# Fitting a nanobody to an acidic site on a DUF2750 domain-containing protein

This site on a DUF2750 domain-containing protein posed a mixed chemical problem: aspartates lay all around an exposed strand edge and a patch of hydrophobic side chains. Carboxylates are costly to remove from water, so a binder covering such a surface has to offer them partners or leave them solvated. All structures and effects described here were predicted by computation, and no binding was measured.

Target sequence: MTTANNTEQHDVILGLGAKKRLAFMFETTQQFKQVWILNDDDGCVMLTNEDDDCVPVWPTREFAQAWATGEWEGCTPKAIPTQDWINRWTPGLEDDDLLIAVFPTEDDDGTILFPDEFDTQLKMPKKKY

Starting nanobody sequence: EVQLVESGGGLVQPGGSLRLSCAASGFTFSSYYMSWVRQAPGKGLEWIGRITKRGKTKYNPSLESLVTISRDNSKNTLYLQMNSLRAEDTATYYCARRRPRVYNFGDFGGLDVWGQGTTVTVSS

Structure prediction before any mutation:
Amino acid sequence: MTTANNTEQHDVILGLGAKKRLAFMFETTQQFKQVWILNDDDGCVMLTNEDDDCVPVWPTREFAQAWATGEWEGCTPKAIPTQDWINRWTPGLEDDDLLIAVFPTEDDDGTILFPDEFDTQLKMPKKKY
Amino acid sequence: EVQLVESGGGLVQPGGSLRLSCAASGFTFSSYYMSWVRQAPGKGLEWIGRITKRGKTKYNPSLESLVTISRDNSKNTLYLQMNSLRAEDTATYYCARRRPRVYNFGDFGGLDVWGQGTTVTVSS
Repeated sequence: MTTANNTEQHDVILGLGAKKRLAFMFETTQQFKQVWILNDDDGCVMLTNEDDDCVPVWPTREFAQAWATGEWEGCTPKAIPTQDWINRWTPGLEDDDLLIAVFPTEDDDGTILFPDEFDTQLKMPKKKY
Repeated sequence: EVQLVESGGGLVQPGGSLRLSCAASGFTFSSYYMSWVRQAPGKGLEWIGRITKRGKTKYNPSLESLVTISRDNSKNTLYLQMNSLRAEDTATYYCARRRPRVYNFGDFGGLDVWGQGTTVTVSS
């Protein structure tokens, strides 16, 4: 759990490897019950290549906003409640053969998951103390 | 120049079938999701469905039993097959291209290039 929400803690989390950022993602979504995407007037940002298309997701508004640079500067963070993700996004992404890029940063594309893998992690209860 | 040109519209009897075509040019068709939309006279736009670049389809639930969307990437052509047509299916039918790097669950958002439309009239 972050003890402060200042720039120092933000930079520490951004500097984590993809595995630790993945853990941070699920810990945060299990606490606050929401997933952050980037959105513009026409829809959700999607990262595309010849073989795969991914929807990038972030644990907080601030991390999504920090990624929205360059060609993405016109995009804004949008919170999707975990319940809405499970009920609408997971089946929709599966229908469209889309993957999820979890917590990408400027230097790293994050962890790529199938929608059902991501869904399963969102449903897990917080670990006991 | 990016273009979409629909064809195959016309007069059809109730209960009949019709296949519409949408010829694409000026872009890499196989890399884009594509959609069909219709507008009945005096009505708003109604989303019919979309097809992904890999051929997976999703439809407006109210039309799902009547329509099939397909694509032939080698011919740069999108198709709409309509069966068991009714008078209420009278409309102008448009094909449209989805913007790259924007995803929407079956709505009009993200459609950046539209054809001029082809008119289907279902009448005795």

Residues are numbered sequentially along each chain, without an antibody numbering scheme. Each variant added one mutation to the best design so far and was compared with it.

## Tyrosine 33 to lysine

Tyr33, in the binder's CDR1, hydrogen-bonded to the backbone of target Asp96. With lysine in its place, predicted binding was reduced. The variant could not be placed reliably on the target, but the result suggested that a positive charge was no substitute for tyrosine, even near acidic residues.

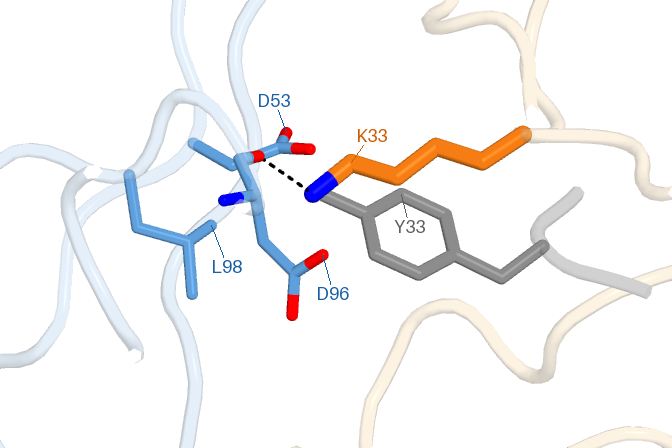
Tyrosine 33 (gray) to lysine (orange), with target Asp53, Asp96 and Leu98 in blue. Only one of the repeated predictions is pictured each time, with dashes for its possible hydrogen bonds; only those that persist from model to model count as bonds in the text.

## Tyrosine 33 to isoleucine

Isoleucine next replaced the same tyrosine, removing the hydroxyl available to target Asp96. This too reduced predicted binding and left the binding geometry uncertain. A branched hydrocarbon probably lacked the reach or polar tip needed here.

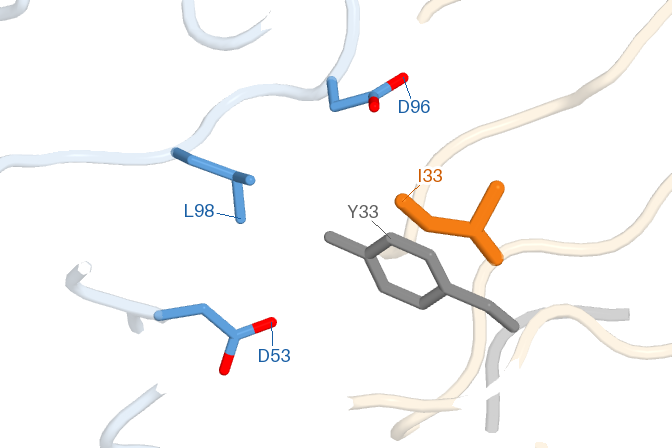
Tyrosine 33 to isoleucine, beside target Asp53, Asp96 and Leu98.

## Phenylalanine 105 to leucine

Phe105, in CDR3, rested against Trp89 and Gly92 of a target helix. Leucine left predicted binding essentially unchanged and was not kept. It touched the same residues, suggesting that an aromatic ring was unnecessary. Elsewhere, binder Tyr33 gained a hydrogen bond to target Asp53, and binder Tyr103 reached target Val55.

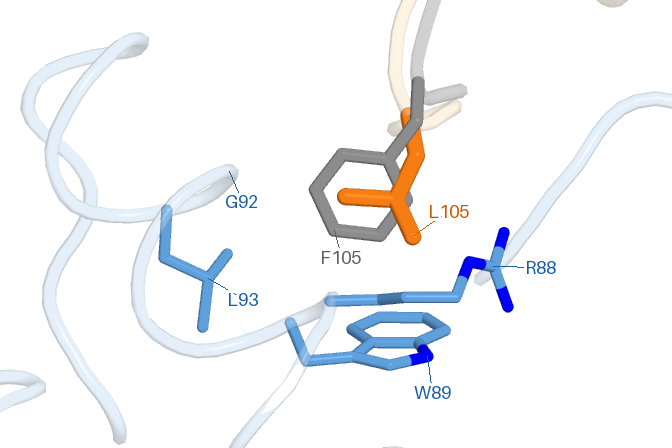
Phenylalanine 105 to leucine, with target Arg88, Trp89, Gly92 and Leu93.

## Proline 100 to glutamate

Pro100, in CDR3, made no lasting contact with the target. Glutamate improved predicted binding, and this variant became the best design so far. Glu100 made no lasting contact either, although binder Tyr33 gained a hydrogen bond to target Asp53. That bond had also appeared with Leu105, without benefit, so the contacts did not explain the gain. Releasing proline's backbone constraint may have let the loop settle better.

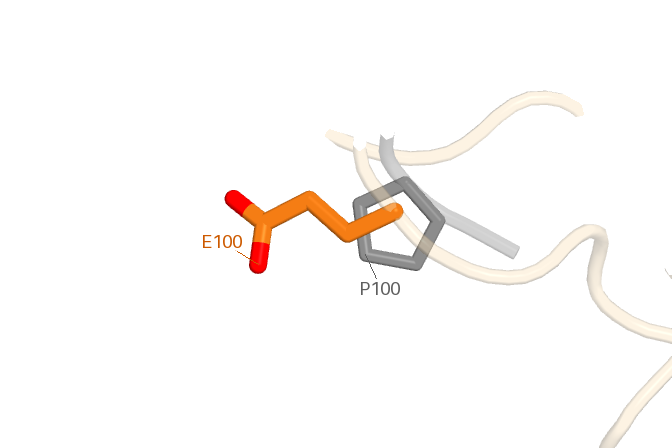
Proline 100 to glutamate, with no target residue near enough to draw.

## Tyrosine 33 to leucine

In the Glu100 design, binder Tyr33 lay against target Met46 and hydrogen-bonded to Asp53. Predicted binding was reduced when leucine replaced it, and no dependable arrangement of the complex emerged. Leucine can pack against methionine but has no hydroxyl for an aspartate, which may have been its shortcoming.

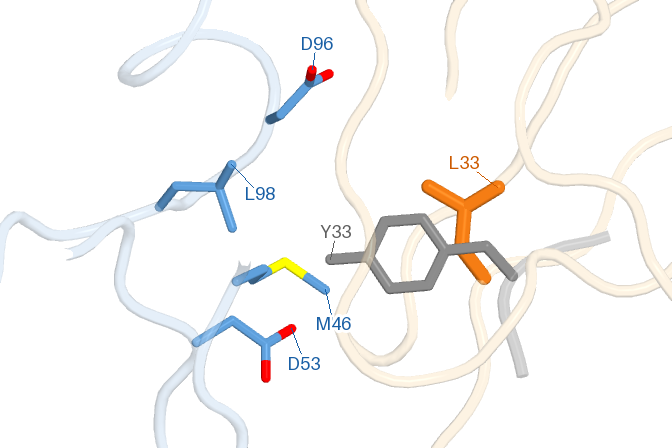
Tyrosine 33 to leucine, near target Met46, Asp53, Asp96 and Leu98.

## Lysine 56 to tryptophan

Lys56, in CDR2, hydrogen-bonded to the backbone of target Glu94 and Asp95, lay along Asp95 and Asp97, and formed a salt bridge with Asp97. Tryptophan greatly reduced predicted binding. Its contacts could not be assigned, but a bulky, rigid ring plausibly fitted poorly against this acidic helix end.

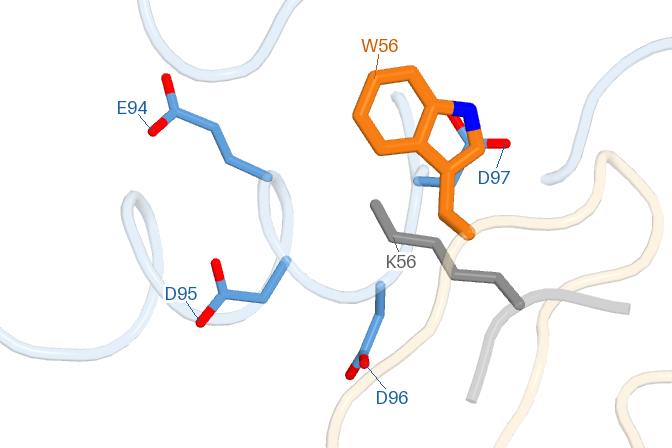
Lysine 56 to tryptophan, alongside target Glu94 through Asp97.

## Phenylalanine 105 to proline

Binder Phe105 now touched target Arg88, Trp89 and Gly92. With proline there, predicted binding was about the same, so phenylalanine stayed. Pro105 had no persistent target contact. Binder Tyr103 lost its hydrogen bonds to target Gly92 and Asp96 but gained packing against Val55 and Trp89, while binder Arg98 formed a salt bridge with target Asp96. These gains may have offset the losses.

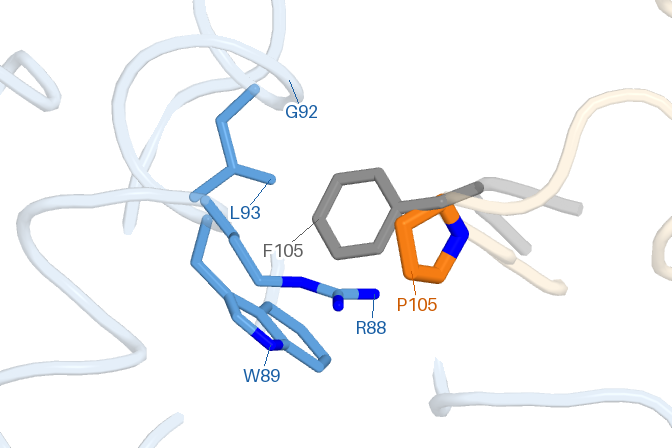
Phenylalanine 105 to proline, with target Arg88, Trp89, Gly92 and Leu93.

## Lysine 56 to asparagine

Binder Lys56, still engaging target Glu94, Asp95 and Asp97, was changed to asparagine. Predicted binding was effectively unchanged, and the mutation was not carried forward. Asn56 simply hydrogen-bonded to target Asp97. The positive charge therefore seemed dispensable, and tryptophan had more likely suffered from its size or hydrophobicity.

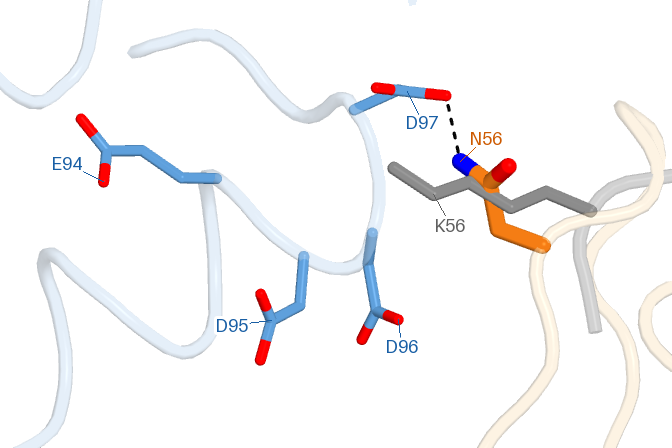
Lysine 56 to asparagine, alongside target Glu94 through Asp97.

## Asparagine 104 to histidine

Asn104, in CDR3, hydrogen-bonded to the backbone of target Asp42. The histidine variant showed reduced predicted binding and no trustworthy placement. Histidine can also donate a hydrogen bond, but its larger ring may have presented the donor at an unsuitable distance or angle.

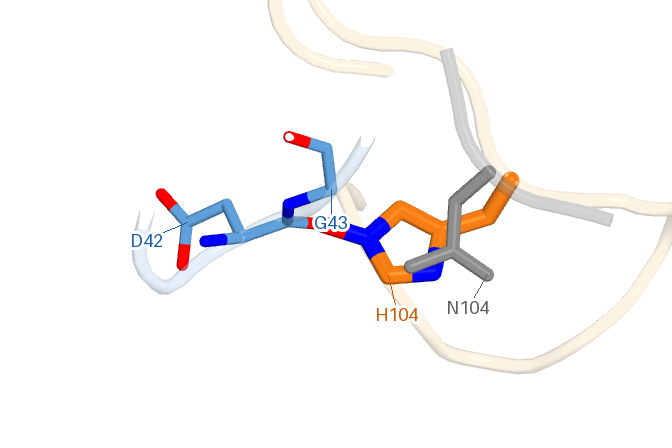
Asparagine 104 to histidine, next to target Asp42 and Gly43.

## Arginine 101 to asparagine

Arg101, in CDR3, paired its backbone with that of target Met46, formed a salt bridge with Glu71 and leaned on Trp72. Asparagine greatly improved predicted binding and joined Glu100 in the best design so far.

Asn101 gave up the salt bridge, kept the backbone pairing and the Trp72 contact, and added a side-chain hydrogen bond to the Met46 backbone. Binder Tyr103 also gained contact with target Val55. The short amide probably reinforced the backbone pairing, which can be worth more than a salt bridge at the end of a long, flexible side chain.

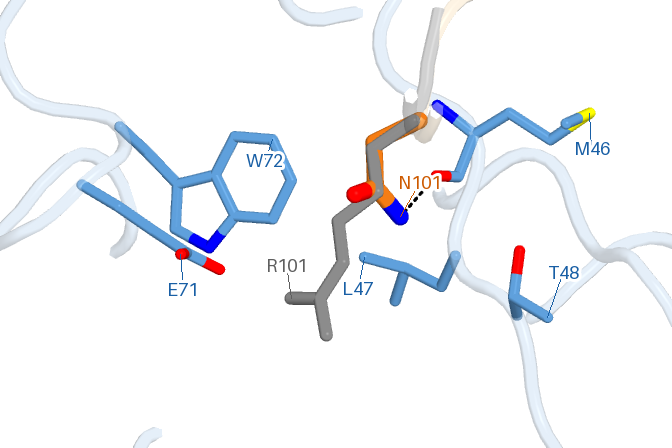
Arginine 101 to asparagine, among target Met46, Leu47, Thr48, Glu71 and Trp72.

## Tyrosine 33 to isoleucine, revisited

With Glu100 and Asn101 in place, binder Tyr33 hydrogen-bonded to target Asp53. Substituting isoleucine again reduced predicted binding. Ile33 made no consistent target contact, and binder Arg54 lost its hydrogen bond to the backbone of target Asp51. Tyrosine may thus have helped hold this acidic stretch against the binder.

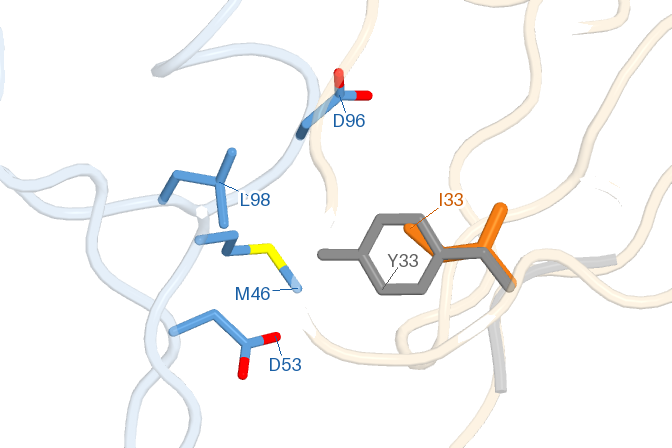
Tyrosine 33 to isoleucine, near target Met46, Asp53, Asp96 and Leu98.

## Arginine 99 to glycine

Arg99, in CDR3, formed salt bridges with target Asp40 and Asp42 and lay against the latter. Predicted binding was sharply reduced by glycine, and the complex was poorly defined. The mutation removed a counter-charge for those aspartates and probably loosened the loop as well; this variant could not separate the effects.

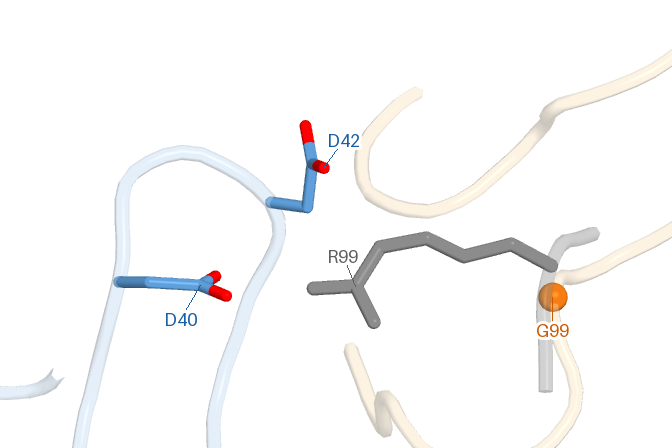
Arginine 99 to glycine, with target Asp40 and Asp42.

## Arginine 98 to threonine

Neighboring Arg98, at the start of CDR3, had no stable partner on the target. Changing it to threonine improved predicted binding, and the mutation was carried forward. Thr98 likewise had no target partner. However, binder Lys58 gained a salt bridge with target Asp95, binder Lys56 exchanged its hydrogen bond to the target Glu94 backbone for packing against Asp96, and binder Tyr103 lost contact with target Val55. The benefit was presumably indirect, perhaps through the seating of the loops.

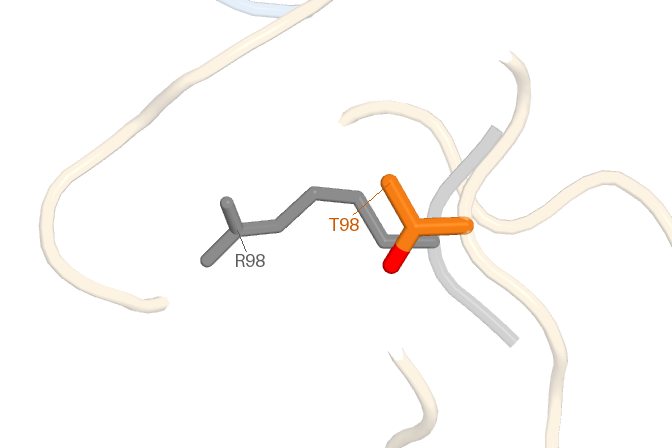
Arginine 98 to threonine, with no target residue close enough to show.

## Valine 102 to alanine

Val102, in CDR3, sat against target Asp42 and Gly43. Trimming it to alanine greatly reduced predicted binding and left no reliable model of the contacts. Glycine has no side chain, so valine's methyl groups probably filled space over Gly43 that alanine could not.

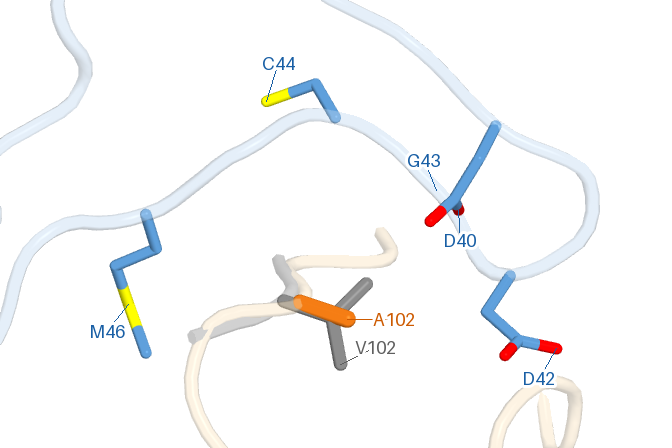
Valine 102 to alanine, near target Asp42, Gly43 and Cys44.

## Valine 102 to serine

Serine then replaced the same valine over target Asp42 and Gly43. Once more, predicted binding was strongly reduced and the nanobody's position was uncertain. A hydroxyl apparently could not make up for the missing nonpolar bulk.

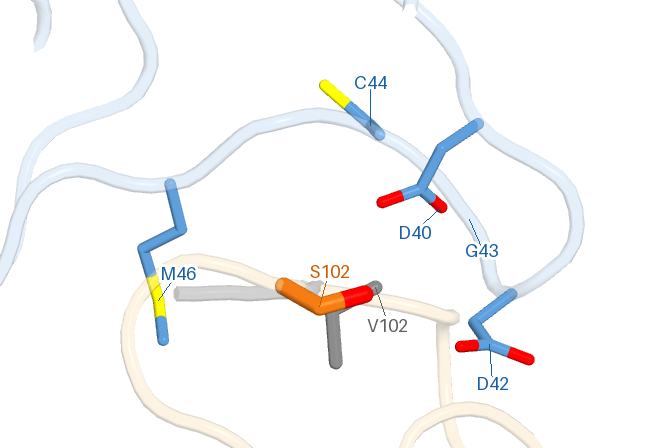
Valine 102 to serine, near target Asp42, Gly43 and Cys44.

## Tyrosine 103 to methionine

Tyr103, in CDR3, paired its backbone with that of target Cys44 and nestled among Cys44, Met46, Leu93, Asp96 and Leu98. It also hydrogen-bonded to target Asp96 and the Gly92 backbone. Methionine caused a large reduction in predicted binding.

Met103 kept the backbone pairing and touched target Cys44, Met46 and Trp89, but lost the other contacts. Binder Arg54 also lost its salt bridge with target Asp52. Hydrophobicity alone seemed insufficient where a rigid ring with a polar tip had linked the target's strand and helix.

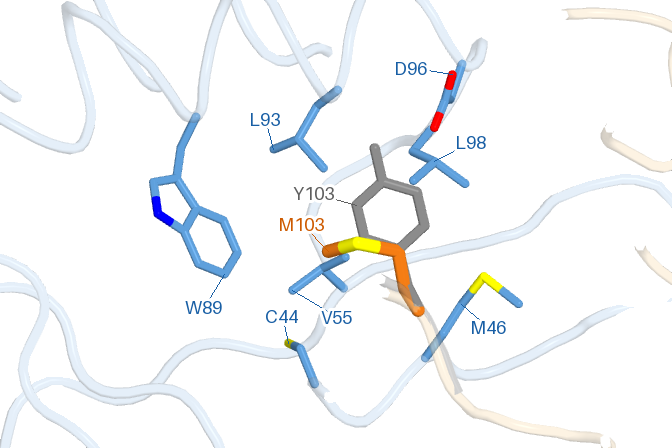
Tyrosine 103 to methionine, among target Cys44, Met46, Trp89, Leu93, Asp96 and Leu98.

## Tyrosine 103 to serine

Serine offered a hydroxyl without the ring that had spanned from target Cys44 to Leu93 and Asp96. Predicted binding was greatly reduced, with no well-defined complex. Serine was probably too short either to cover the hydrophobic patch or to reach the helix.

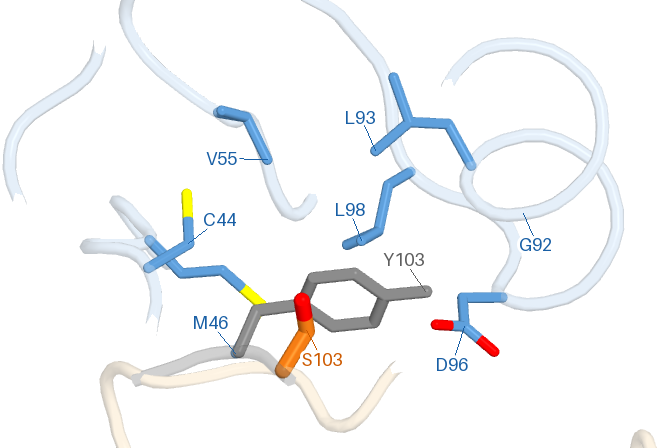
Tyrosine 103 to serine, among target Cys44, Met46, Gly92, Leu93, Asp96 and Leu98.

## Arginine 54 to asparagine

Arg54, in CDR2, hydrogen-bonded to the backbone of target Asp51 and formed a salt bridge with Asp52. Asparagine left predicted binding roughly unchanged and was not adopted. Asn54 only grazed target Asp97, while binder Lys58 traded its salt bridge with target Asp95 for a hydrogen bond to the Gly92 backbone. The arginine's contacts appeared to be replaceable.

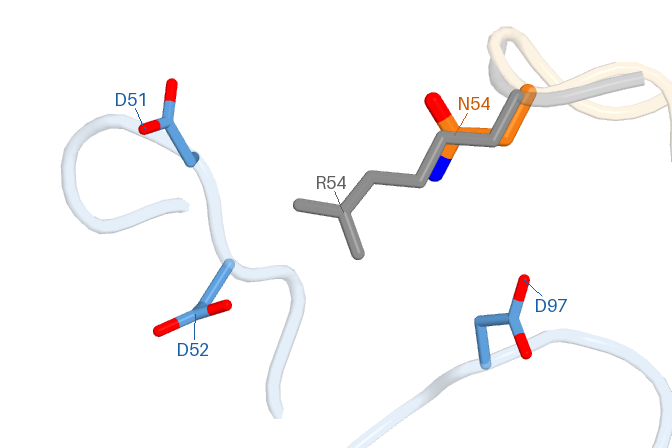
Arginine 54 to asparagine, with target Asp51, Asp52 and Asp97.

## The final design

The best design overall combined proline 100 to glutamate, arginine 101 to asparagine and arginine 98 to threonine. Its predicted binding was greatly improved over the start, although the interface was modelled with only moderate confidence.

Final sequence: EVQLVESGGGLVQPGGSLRLSCAASGFTFSSYYMSWVRQAPGKGLEWIGRITKRGKTKYNPSLESLVTISRDNSKNTLYLQMNSLRAEDTATYYCARTRENVYNFGDFGGLDVWGQGTTVTVSS

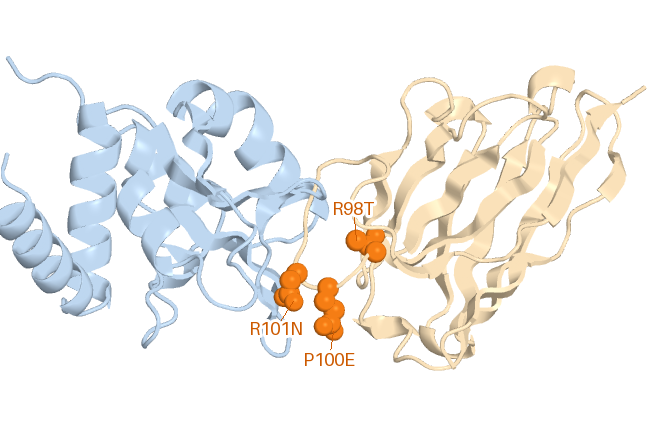
The final complex, with the target in pale blue, the binder in pale orange and the mutated side chains as orange spheres.

## What this target wants from a binder

The predictions favored a CDR3 that paired its backbone with target Cys44 and Met46. Along that loop, they preferred a short amide at 101 to bond to the target backbone, valine at 102 to cover target Gly43, and tyrosine at 103 to connect the hydrophobic patch with the helix. Around this core, they favored binder Arg99 facing target Asp40 and Asp42, binder Asn104 at the Asp42 backbone, and binder Tyr33 reaching target Asp53.

Positive charge seemed useful only in particular places. All the retained mutations made the binder less positive despite the acidic site, and binder positions 54 and 56 each tolerated neutral asparagine. Position 105 accepted leucine or proline, while positions 98 and 100 showed that residues without steady target contacts could still matter.

The predictions argued against shrinking binder positions 99, 102 or 103, replacing either interface tyrosine with the nonaromatic residues tried, or introducing tryptophan at 56 or histidine at 104.